# Minibinder variants against a Raoultibacter RelE/ParE family toxin

The target was a type II toxin-antitoxin system RelE/ParE family toxin from Raoultibacter.

Target sequence: MCARGEWGQLGKCKRECARSMVYAVNKTESFENDYDGALKYLVEVLKSPQAALSLLGEVDNAIGLLSENPFVHAVSSKPTLHARNAREHFVRNCVIVYRIEGDQVLFVRMFHQTQLYELHDMRFDSP

Starting binder sequence: QYKKEKYKLGNWTIRIYPHDDPNIITKFYQHEDSPDEYIVIRVEEKNGEIIGAMLYRIKKSELPQ

Computed backbone of the complex, before any changes:
């Protein structure tokens, strides 16, 4: 199938096929609570449904991206996150903290970008 | 006397309902959050200005047929 010459990229074909592996994206209860709180704040307190729609869309995009390439971000260099093999994906004014666990991606927390979240309670729920 | 509009915007279904006050429109932004649940943002606008907004989750099994 991946013939050299016409395509010119046999190794690329193999790597792209391997990169098309899809990871299941799962969310912990703690992440769901963080996410719901952020969305409700935008809609109900700030009266900004457009900001909430944007955040929802960016989280949907994050799920799509990380399901196909969860290694796009290295393990965080922040000590408490690094110790837990946690990675960070930024969406609007928030950060998704996630881990790769076998063949799944686990969203564990969502924080505001201005928080010193590496120093706060870092309870990580397991699936 | 009122006209319901429905259209898609990406992963969203948007429903627009007129109100008894002709200057008020209610919009529902519905997003499938999981296989069995929607997130809904309900927005009330008066003359284009947001006068009320709320977010809630609803199970697909709880929707009227």
């Amino acid at each position: 199938m991946c013939a050299r010459g016409e395509w010119g990229q046999l190794g690329k074909c193999k790597r792209e096929c391997a990169r098309s592996m899809v990871y299941a994206v799962n969310k912990t209860e703690s992440f769901e609570n963080d996410y719901d709180g952020a969305l409700k704040y935008l809609v109900e307190v700030l009266k900004s449904p457009q900001a909430a729609l944007s955040l929802l869309g960016e989280v949907d995009n994050a799920i799509g991206l990380l399901s196909e390439n969860p290694f796009v971000h290295a393990v965080s260099s922040k000590p408490t996150l690094h110790a837990r093999n946690a990675r960070e994906h930024f969406v609007r004014n928030c950060v998704i903290v996630y881990r790769i666990e076998g063949d799944q991606v686990l969203f564990v927390r969502m924080f505001h970008q201005t928080q010193l979240y590496e120093l706060h309670d870092m309870r990580f729920d397991s699936p | 006397q009122y006209k319901k509009e429905k259209y898609k915007l990406g992963n969203w279904t948007i429903r627009i309902y007129p109100h008894d006050d002709p200057n008020i429109i209610t919009k529902f932004y519905q997003h499938e959050d999981s296989p069995d649940e929607y997130i809904v943002i309900r927005v009330e606008e008066k003359n284009g200005e947001i006068i009320g907004a709320m977010l809630y989750r609803i199970k697909k099994s709880e929707l009227p047929q």

All structures and binding effects described here were computed predictions, not measurements.

Trial 1. Y29R and A53L together came out far behind in the prediction against the parent, meaning the best design so far, here the starting binder. Binder Tyr29 had rested against target Leu53, and binder Ala53 against target Val43, whereas the variant had no reliable binding pose. A charge beside a hydrophobic side chain and extra bulk in a tight space were both plausible causes, but the paired replacements could not be judged separately.

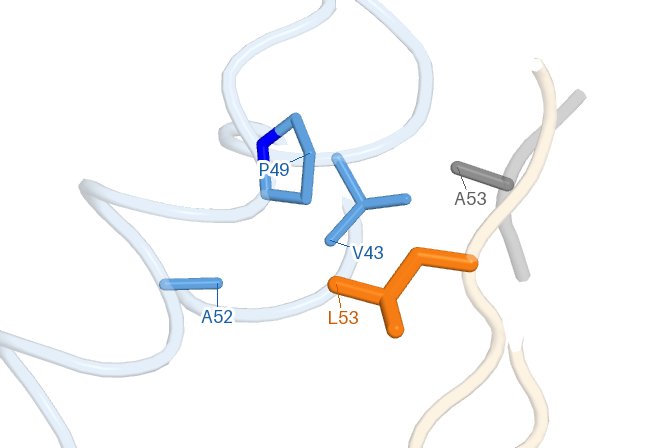
A53L is shown with target Val43, Pro49 and Ala52, with the old side chain in gray, the new one in orange and the target residues in blue. Only one of the repeated predictions is pictured each time, with dashes for its possible hydrogen bonds; the description keeps to bonds found in a majority of the models.

Trial 2. With V43L and R57H, the binder was predicted to bind worse than the parent. Binder Val43, on strand 4, had lain against target Pro49, while binder Arg57, on strand 5, had formed a salt bridge with target Asp36. Histidine, shorter and mostly uncharged, would be a poor substitute in that bridge. The variant's placement was uncertain, however, and the larger leucine may also have contributed.

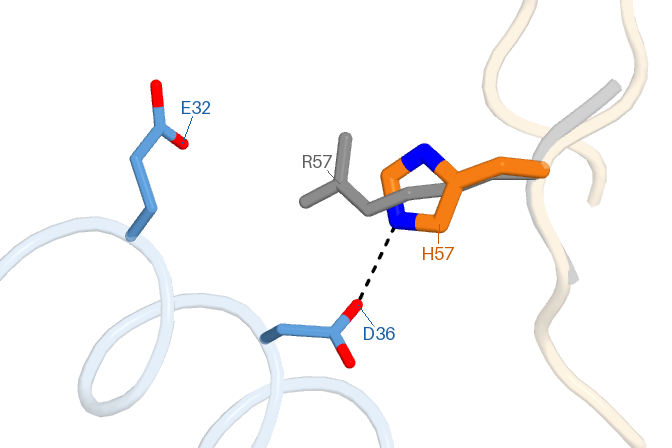
The R57H replacement appears beside target Glu32 and Asp36.

Trial 3. M54R left the prediction about level with the parent and was not kept. Binder Met54, on strand 5, had only grazed target Val43 and Glu44. Arginine formed a salt bridge with that glutamate, and a close approach of like charges between binder Asp33 and target Glu32 disappeared. These apparent gains brought no net advantage, perhaps because a surface salt bridge barely repays the cost of taking its charges partly out of water.

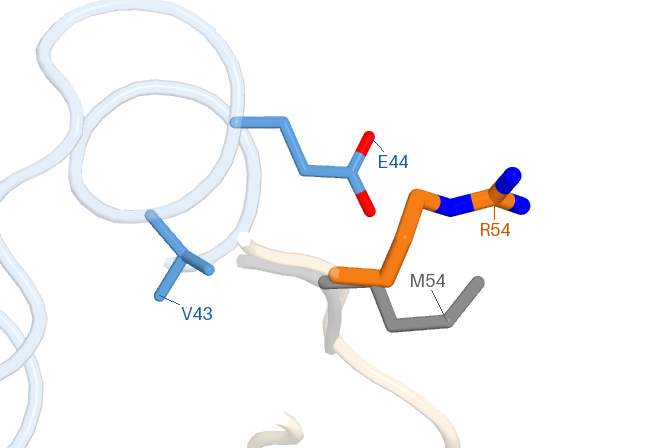
M54R is drawn with target Val43 and Glu44.

Trial 4. Y7F made no appreciable difference to predicted binding, and the parent was retained. The replacement removed the hydroxyl from an aromatic side chain on binder strand 1. Neither tyrosine nor phenylalanine kept up a contact with the target, so there was apparently little to gain or lose.

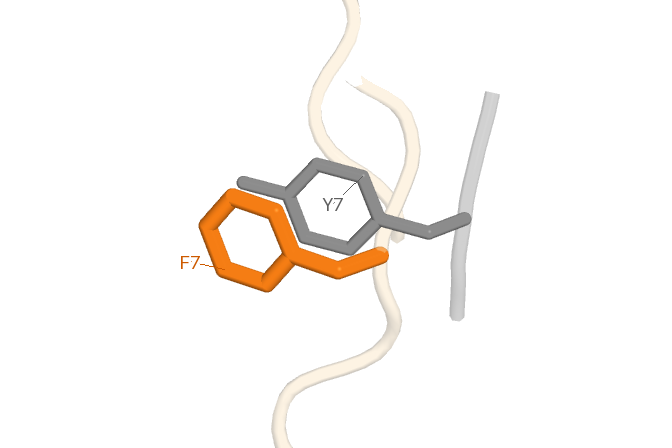
Y7F is shown with no target residue near enough to be drawn.

Trial 5. With L55D, the modelled interface deteriorated sharply. In the parent, binder Leu55 on strand 5 nestled among target Leu39, Lys40 and Val43 and made a backbone hydrogen bond to target Glu44. The aspartate variant could not be placed with confidence. It probably gave up the hydrophobic cover of this patch while bringing a negative charge near target Asp36 and Glu44.

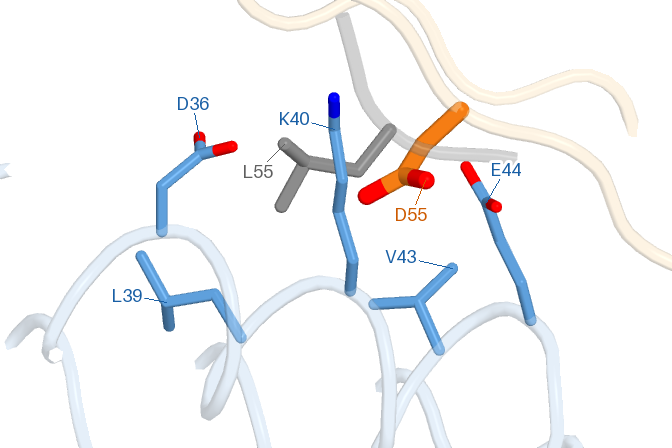
L55D is laid onto the parent's pose, with target Asp36, Leu39, Lys40, Val43 and Glu44.

Trial 6. L55Y was predicted to bind about as well as the parent. Tyrosine preserved the leucine's contacts, including the backbone hydrogen bond, and added packing and a hydrogen bond with target Asp36. Elsewhere, binder Asn11 gained a hydrogen bond to target Asp60, and binder His31 met target Leu56. Set beside the aspartate result, this suggested that a large, uncharged side chain mattered more here than its exact shape. The extra contacts gave no clear benefit, and leucine stayed.

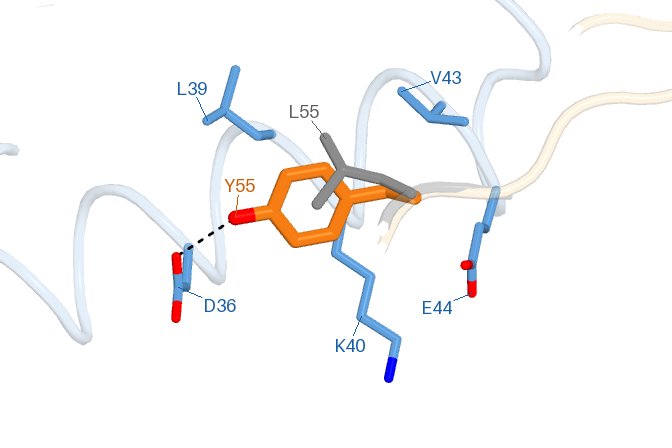
L55Y appears among target Asp36, Leu39, Lys40, Val43 and Glu44.

Trial 7. A53R came out far behind the parent in the prediction. The methyl group of binder Ala53, on strand 5, had sat against target Val43, and with arginine no dependable pose emerged. This single replacement showed that the position was sensitive on its own. A likely reason was that the strand ran too close to the target helix to accommodate a long, charged side chain.

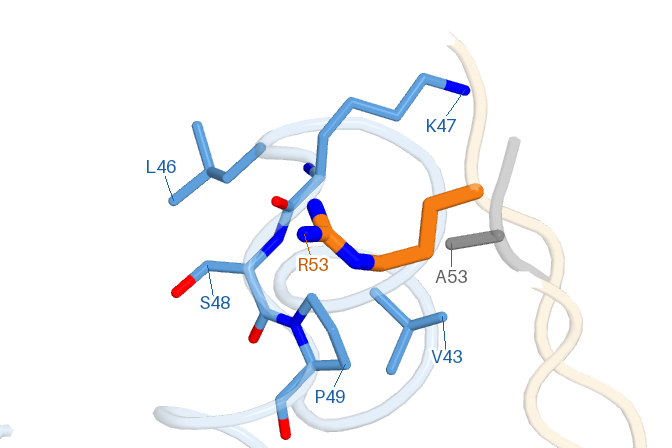
A53R is superimposed on the parent's pose near target Val43, Leu46, Lys47, Ser48 and Pro49.

Trial 8. With V43N, the modelled interface improved, and the variant became the parent. Binder Val43 had packed against target Pro49, which asparagine only brushed. Elsewhere, binder Leu9 gained contact with target Leu53 as binder Trp12 lost it, binder His31 packed against target Asp60, and binder Asp33 no longer lay close to target Glu32. Since the local contact diminished, the benefit may have come from a small resettling of the whole binder.

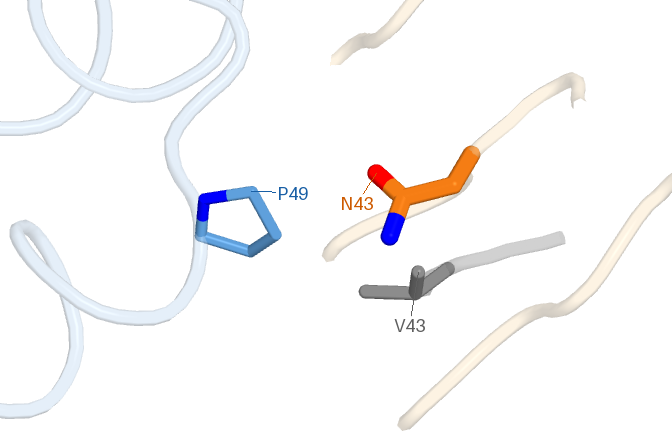
The binder's V43N replacement is shown next to target Pro49.

Trial 9. Y29L was predicted to bind better than the parent and was carried forward alongside V43N. On binder strand 3, leucine touched target Leu53 just as tyrosine had. Binder Leu9 now also reached target Gly57, and binder Asn11 gained a backbone hydrogen bond to target Asp60. The smaller, purely hydrophobic side chain may have suited the target leucine while letting the neighbouring hairpin settle closer to the helix.

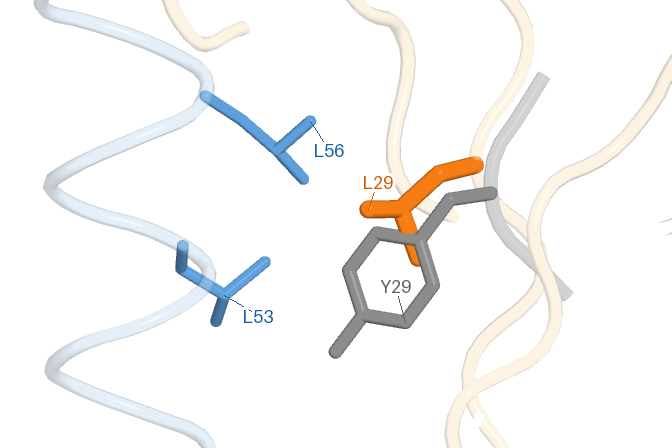
Y29L is drawn with target Leu53 and Leu56.

Trial 10. G10H combined with R57N put the design far behind the parent in the prediction. Binder Gly10, in a loop, had made only glancing contact with target Asp60, and binder Arg57 had paired with target Asp36. The variant had no trustworthy pose. Asparagine could not supply the salt bridge, and histidine may have strained a turn that relied on glycine's flexibility, but neither effect was isolated.

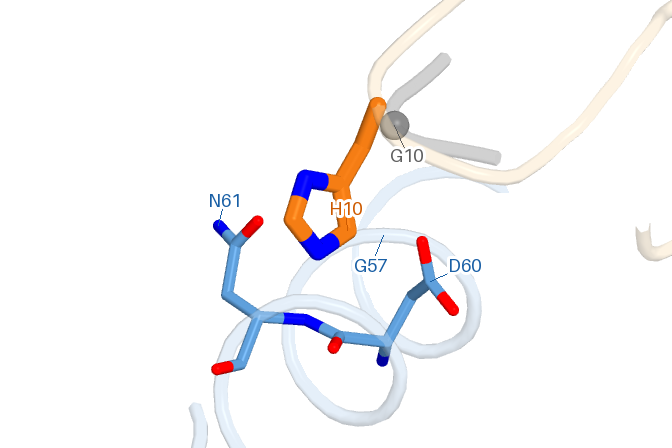
G10H is laid onto the parent's pose beside target Gly57, Asp60 and Asn61.

Trial 11. The variant carrying L9N and W12I was predicted to bind much worse than the parent. Binder Leu9 had covered target Leu53 and Gly57, while binder Trp12, on strand 2, had leaned on target Leu56. Making one side chain polar and shrinking the other plausibly stripped hydrophobic cover from this helix. With both changed and the binding geometry unresolved, the share due to each remained unknown.

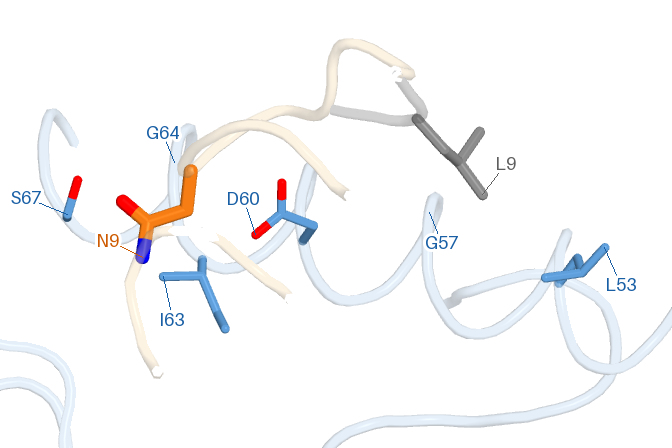
L9N is overlaid on the parent's pose, with target residues including Leu53, Gly57 and Asp60.

Trial 12. When N11R and L55E were introduced together, the modelled interface deteriorated greatly. In the parent, binder Asn11 made its backbone hydrogen bond to target Asp60, and binder Leu55 lay over target Leu39, Lys40 and Val43. No convincing complex was obtained for the variant. Glutamate at binder position 55 was a natural suspect given the earlier aspartate result, although the arginine in the loop could not be cleared.

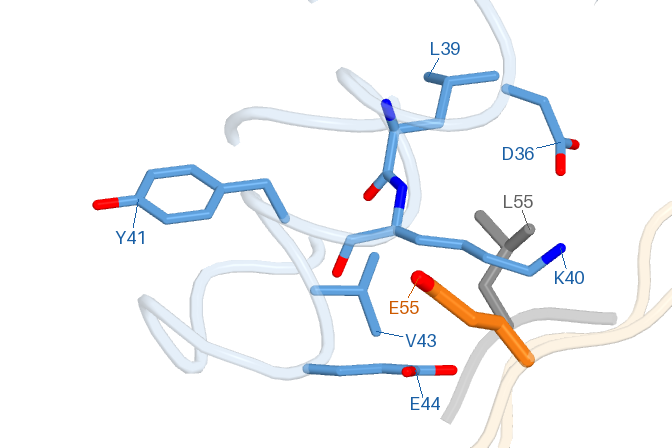
L55E is placed on the parent's pose with target Asp36, Leu39, Lys40, Tyr41, Val43 and Glu44.

Trial 13. N43W with A53W came out far behind in the prediction, leaving the parent in place. Binder Asn43 had lightly touched target Pro49, and binder Ala53 had fitted against target Val43. With tryptophans on these neighbouring strands, the binder could not be reliably positioned. Crowding at binder position 53 would fit the leucine and arginine trials too, though only arginine had been tested alone.

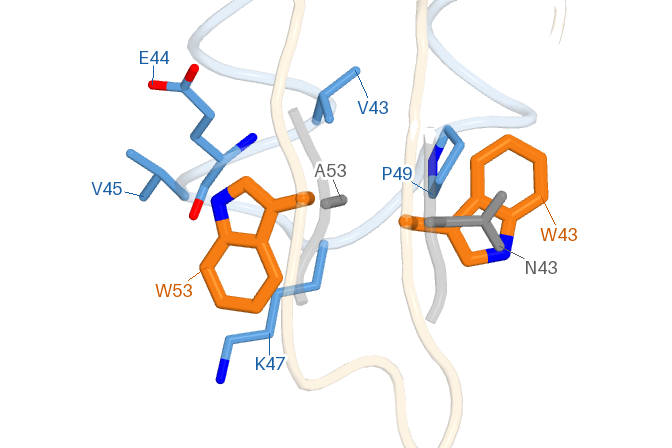
A53W and N43W are shown with target Val43, Glu44, Val45, Lys47 and Pro49.

Trial 14. N43V with K60E came out ahead in the prediction, and both entered the new parent. Restoring binder Val43 recovered the packing against target Pro49, while binder loop position 60 had no lasting target contact as either lysine or glutamate. The contacts did not settle the cause, because the opposite replacement at position 43 had been favored in trial 8. Valine may have fitted differently once binder Leu29 was present, or the charge reversal may have acted at a distance.

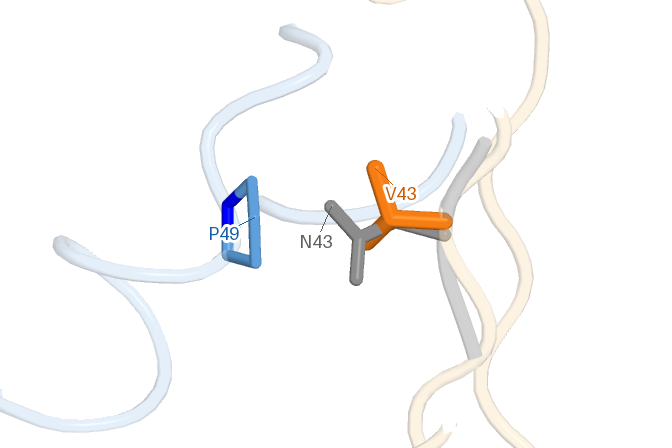
The binder's N43V replacement appears beside target Pro49.

Trial 15. Y7A left predicted binding essentially unchanged and was not adopted. Binder Tyr7 only skimmed target Leu53 in the parent, and alanine had no persistent contact. Together with the phenylalanine result, this suggested that neither the hydroxyl nor the ring contributed much to the interface.

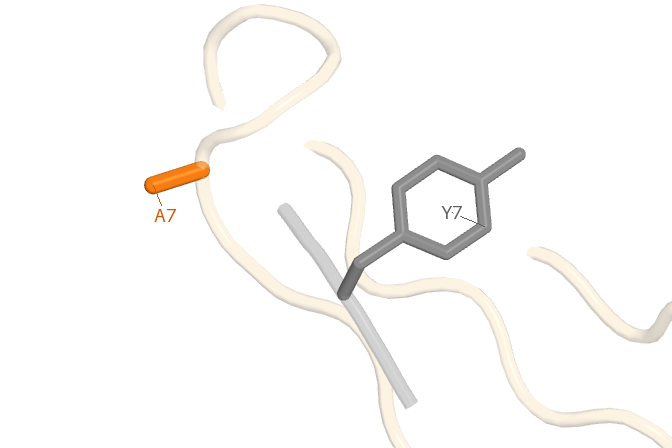
Y7A is shown with the parent laid onto the variant's pose and no target residue close enough to draw.

Trial 16. L9P finished about even with the parent in the prediction, so leucine was retained. Binder Leu9, on strand 1, had contacted target Leu53, whereas proline lay against target Gly57, one helical turn along. Proline often disrupts strands, but it may have been tolerated here because it sat next to a loop and still offered the helix a nonpolar surface.

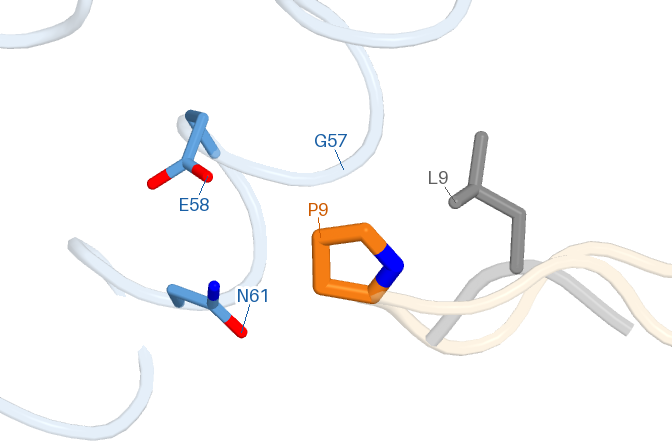
L9P is drawn with target Gly57, Glu58 and Asn61, with the parent laid onto the variant's pose.

Trial 17. With I51E, the modelled interface was about as good as before, and the parent stood. Both isoleucine and glutamate at this position on binder strand 5 made only marginal contact with target Lys47. No salt bridge appeared, so placing an opposite charge near that loop lysine was evidently not enough to create a useful pair.

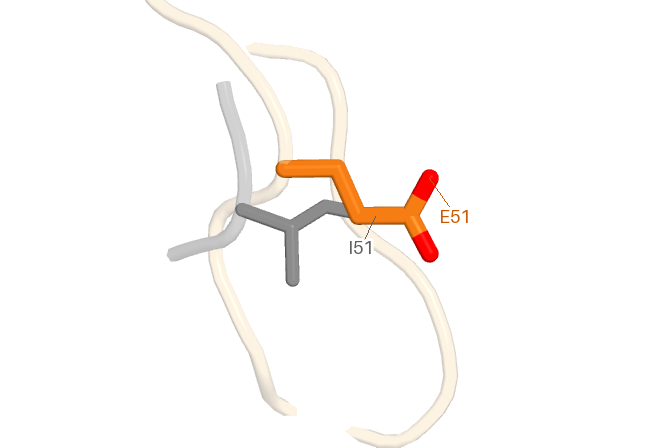
I51E appears without target residues, as none lay close enough to be drawn.

Trial 18. I50F was predicted to bind worse than the parent and was set aside. Phenylalanine, on binder strand 5, packed against target Lys47 and Pro49 as isoleucine had. Binder Ile41 gained contact with target Leu53, but binder Ala53 lost its contact with target Val43. The larger ring may have shifted the sheet enough to spoil the close fit around the alanine.

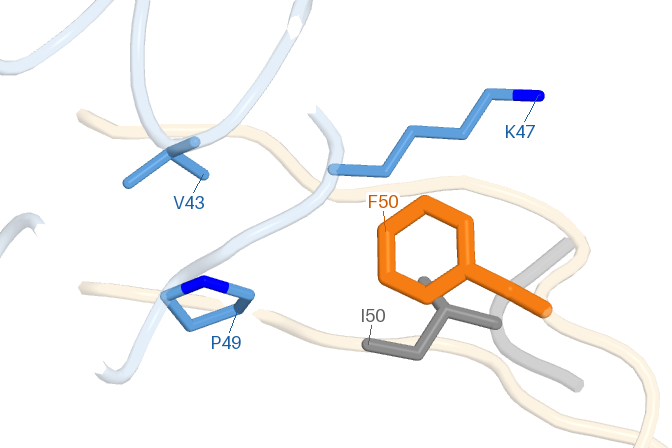
I50F is shown with target Val43, Lys47 and Pro49.

The best design overall came from trial 14. It had a confidently modelled interface and was predicted to bind far better than the starting binder. Because binder position 43 had returned to valine, it differed from the start only by Y29L and K60E.

Final binder sequence: QYKKEKYKLGNWTIRIYPHDDPNIITKFLQHEDSPDEYIVIRVEEKNGEIIGAMLYRIKESELPQ

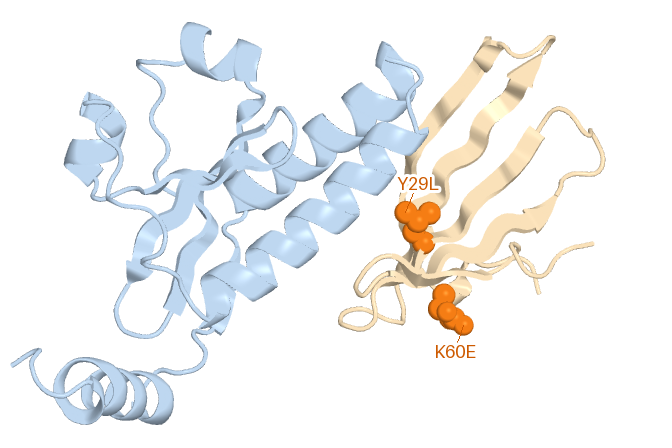
The whole final complex is shown with the target in pale blue, the binder in pale orange and the side chains changed by Y29L and K60E as orange spheres.

The predictions favored a binder sheet that laid closely fitting nonpolar side chains over the target's helical surface. Binder position 55 called for a large, uncharged residue, leucine or tyrosine, against target Leu39, Lys40 and Val43. Binder position 53 did best as a small alanine, sharing target Val43 with binder Ile41. Leucine was preferred to tyrosine at binder position 29, against target Leu53, and isoleucine to phenylalanine at position 50, against target Lys47 and Pro49. Binder Leu9 and Trp12 covered target Leu53 and Leu56, with proline also tolerated at position 9. Valine and asparagine each featured in an improvement at binder position 43.

Polar contacts flanked this core: binder Arg57 paired with target Asp36, and binder Asn11, Trp12 and His31 made hydrogen bonds to target Asp60. Keeping the arginine looked advisable, although it was only replaced alongside other changes. The replacements tried at binder positions 7, 51 and 54 made little difference, and the contribution of binder Glu60 was never isolated. Above all, the predictions favored avoiding negative charge at binder position 55, bulk at position 53, and the combined loss of the hydrophobic leucine and large tryptophan at positions 9 and 12.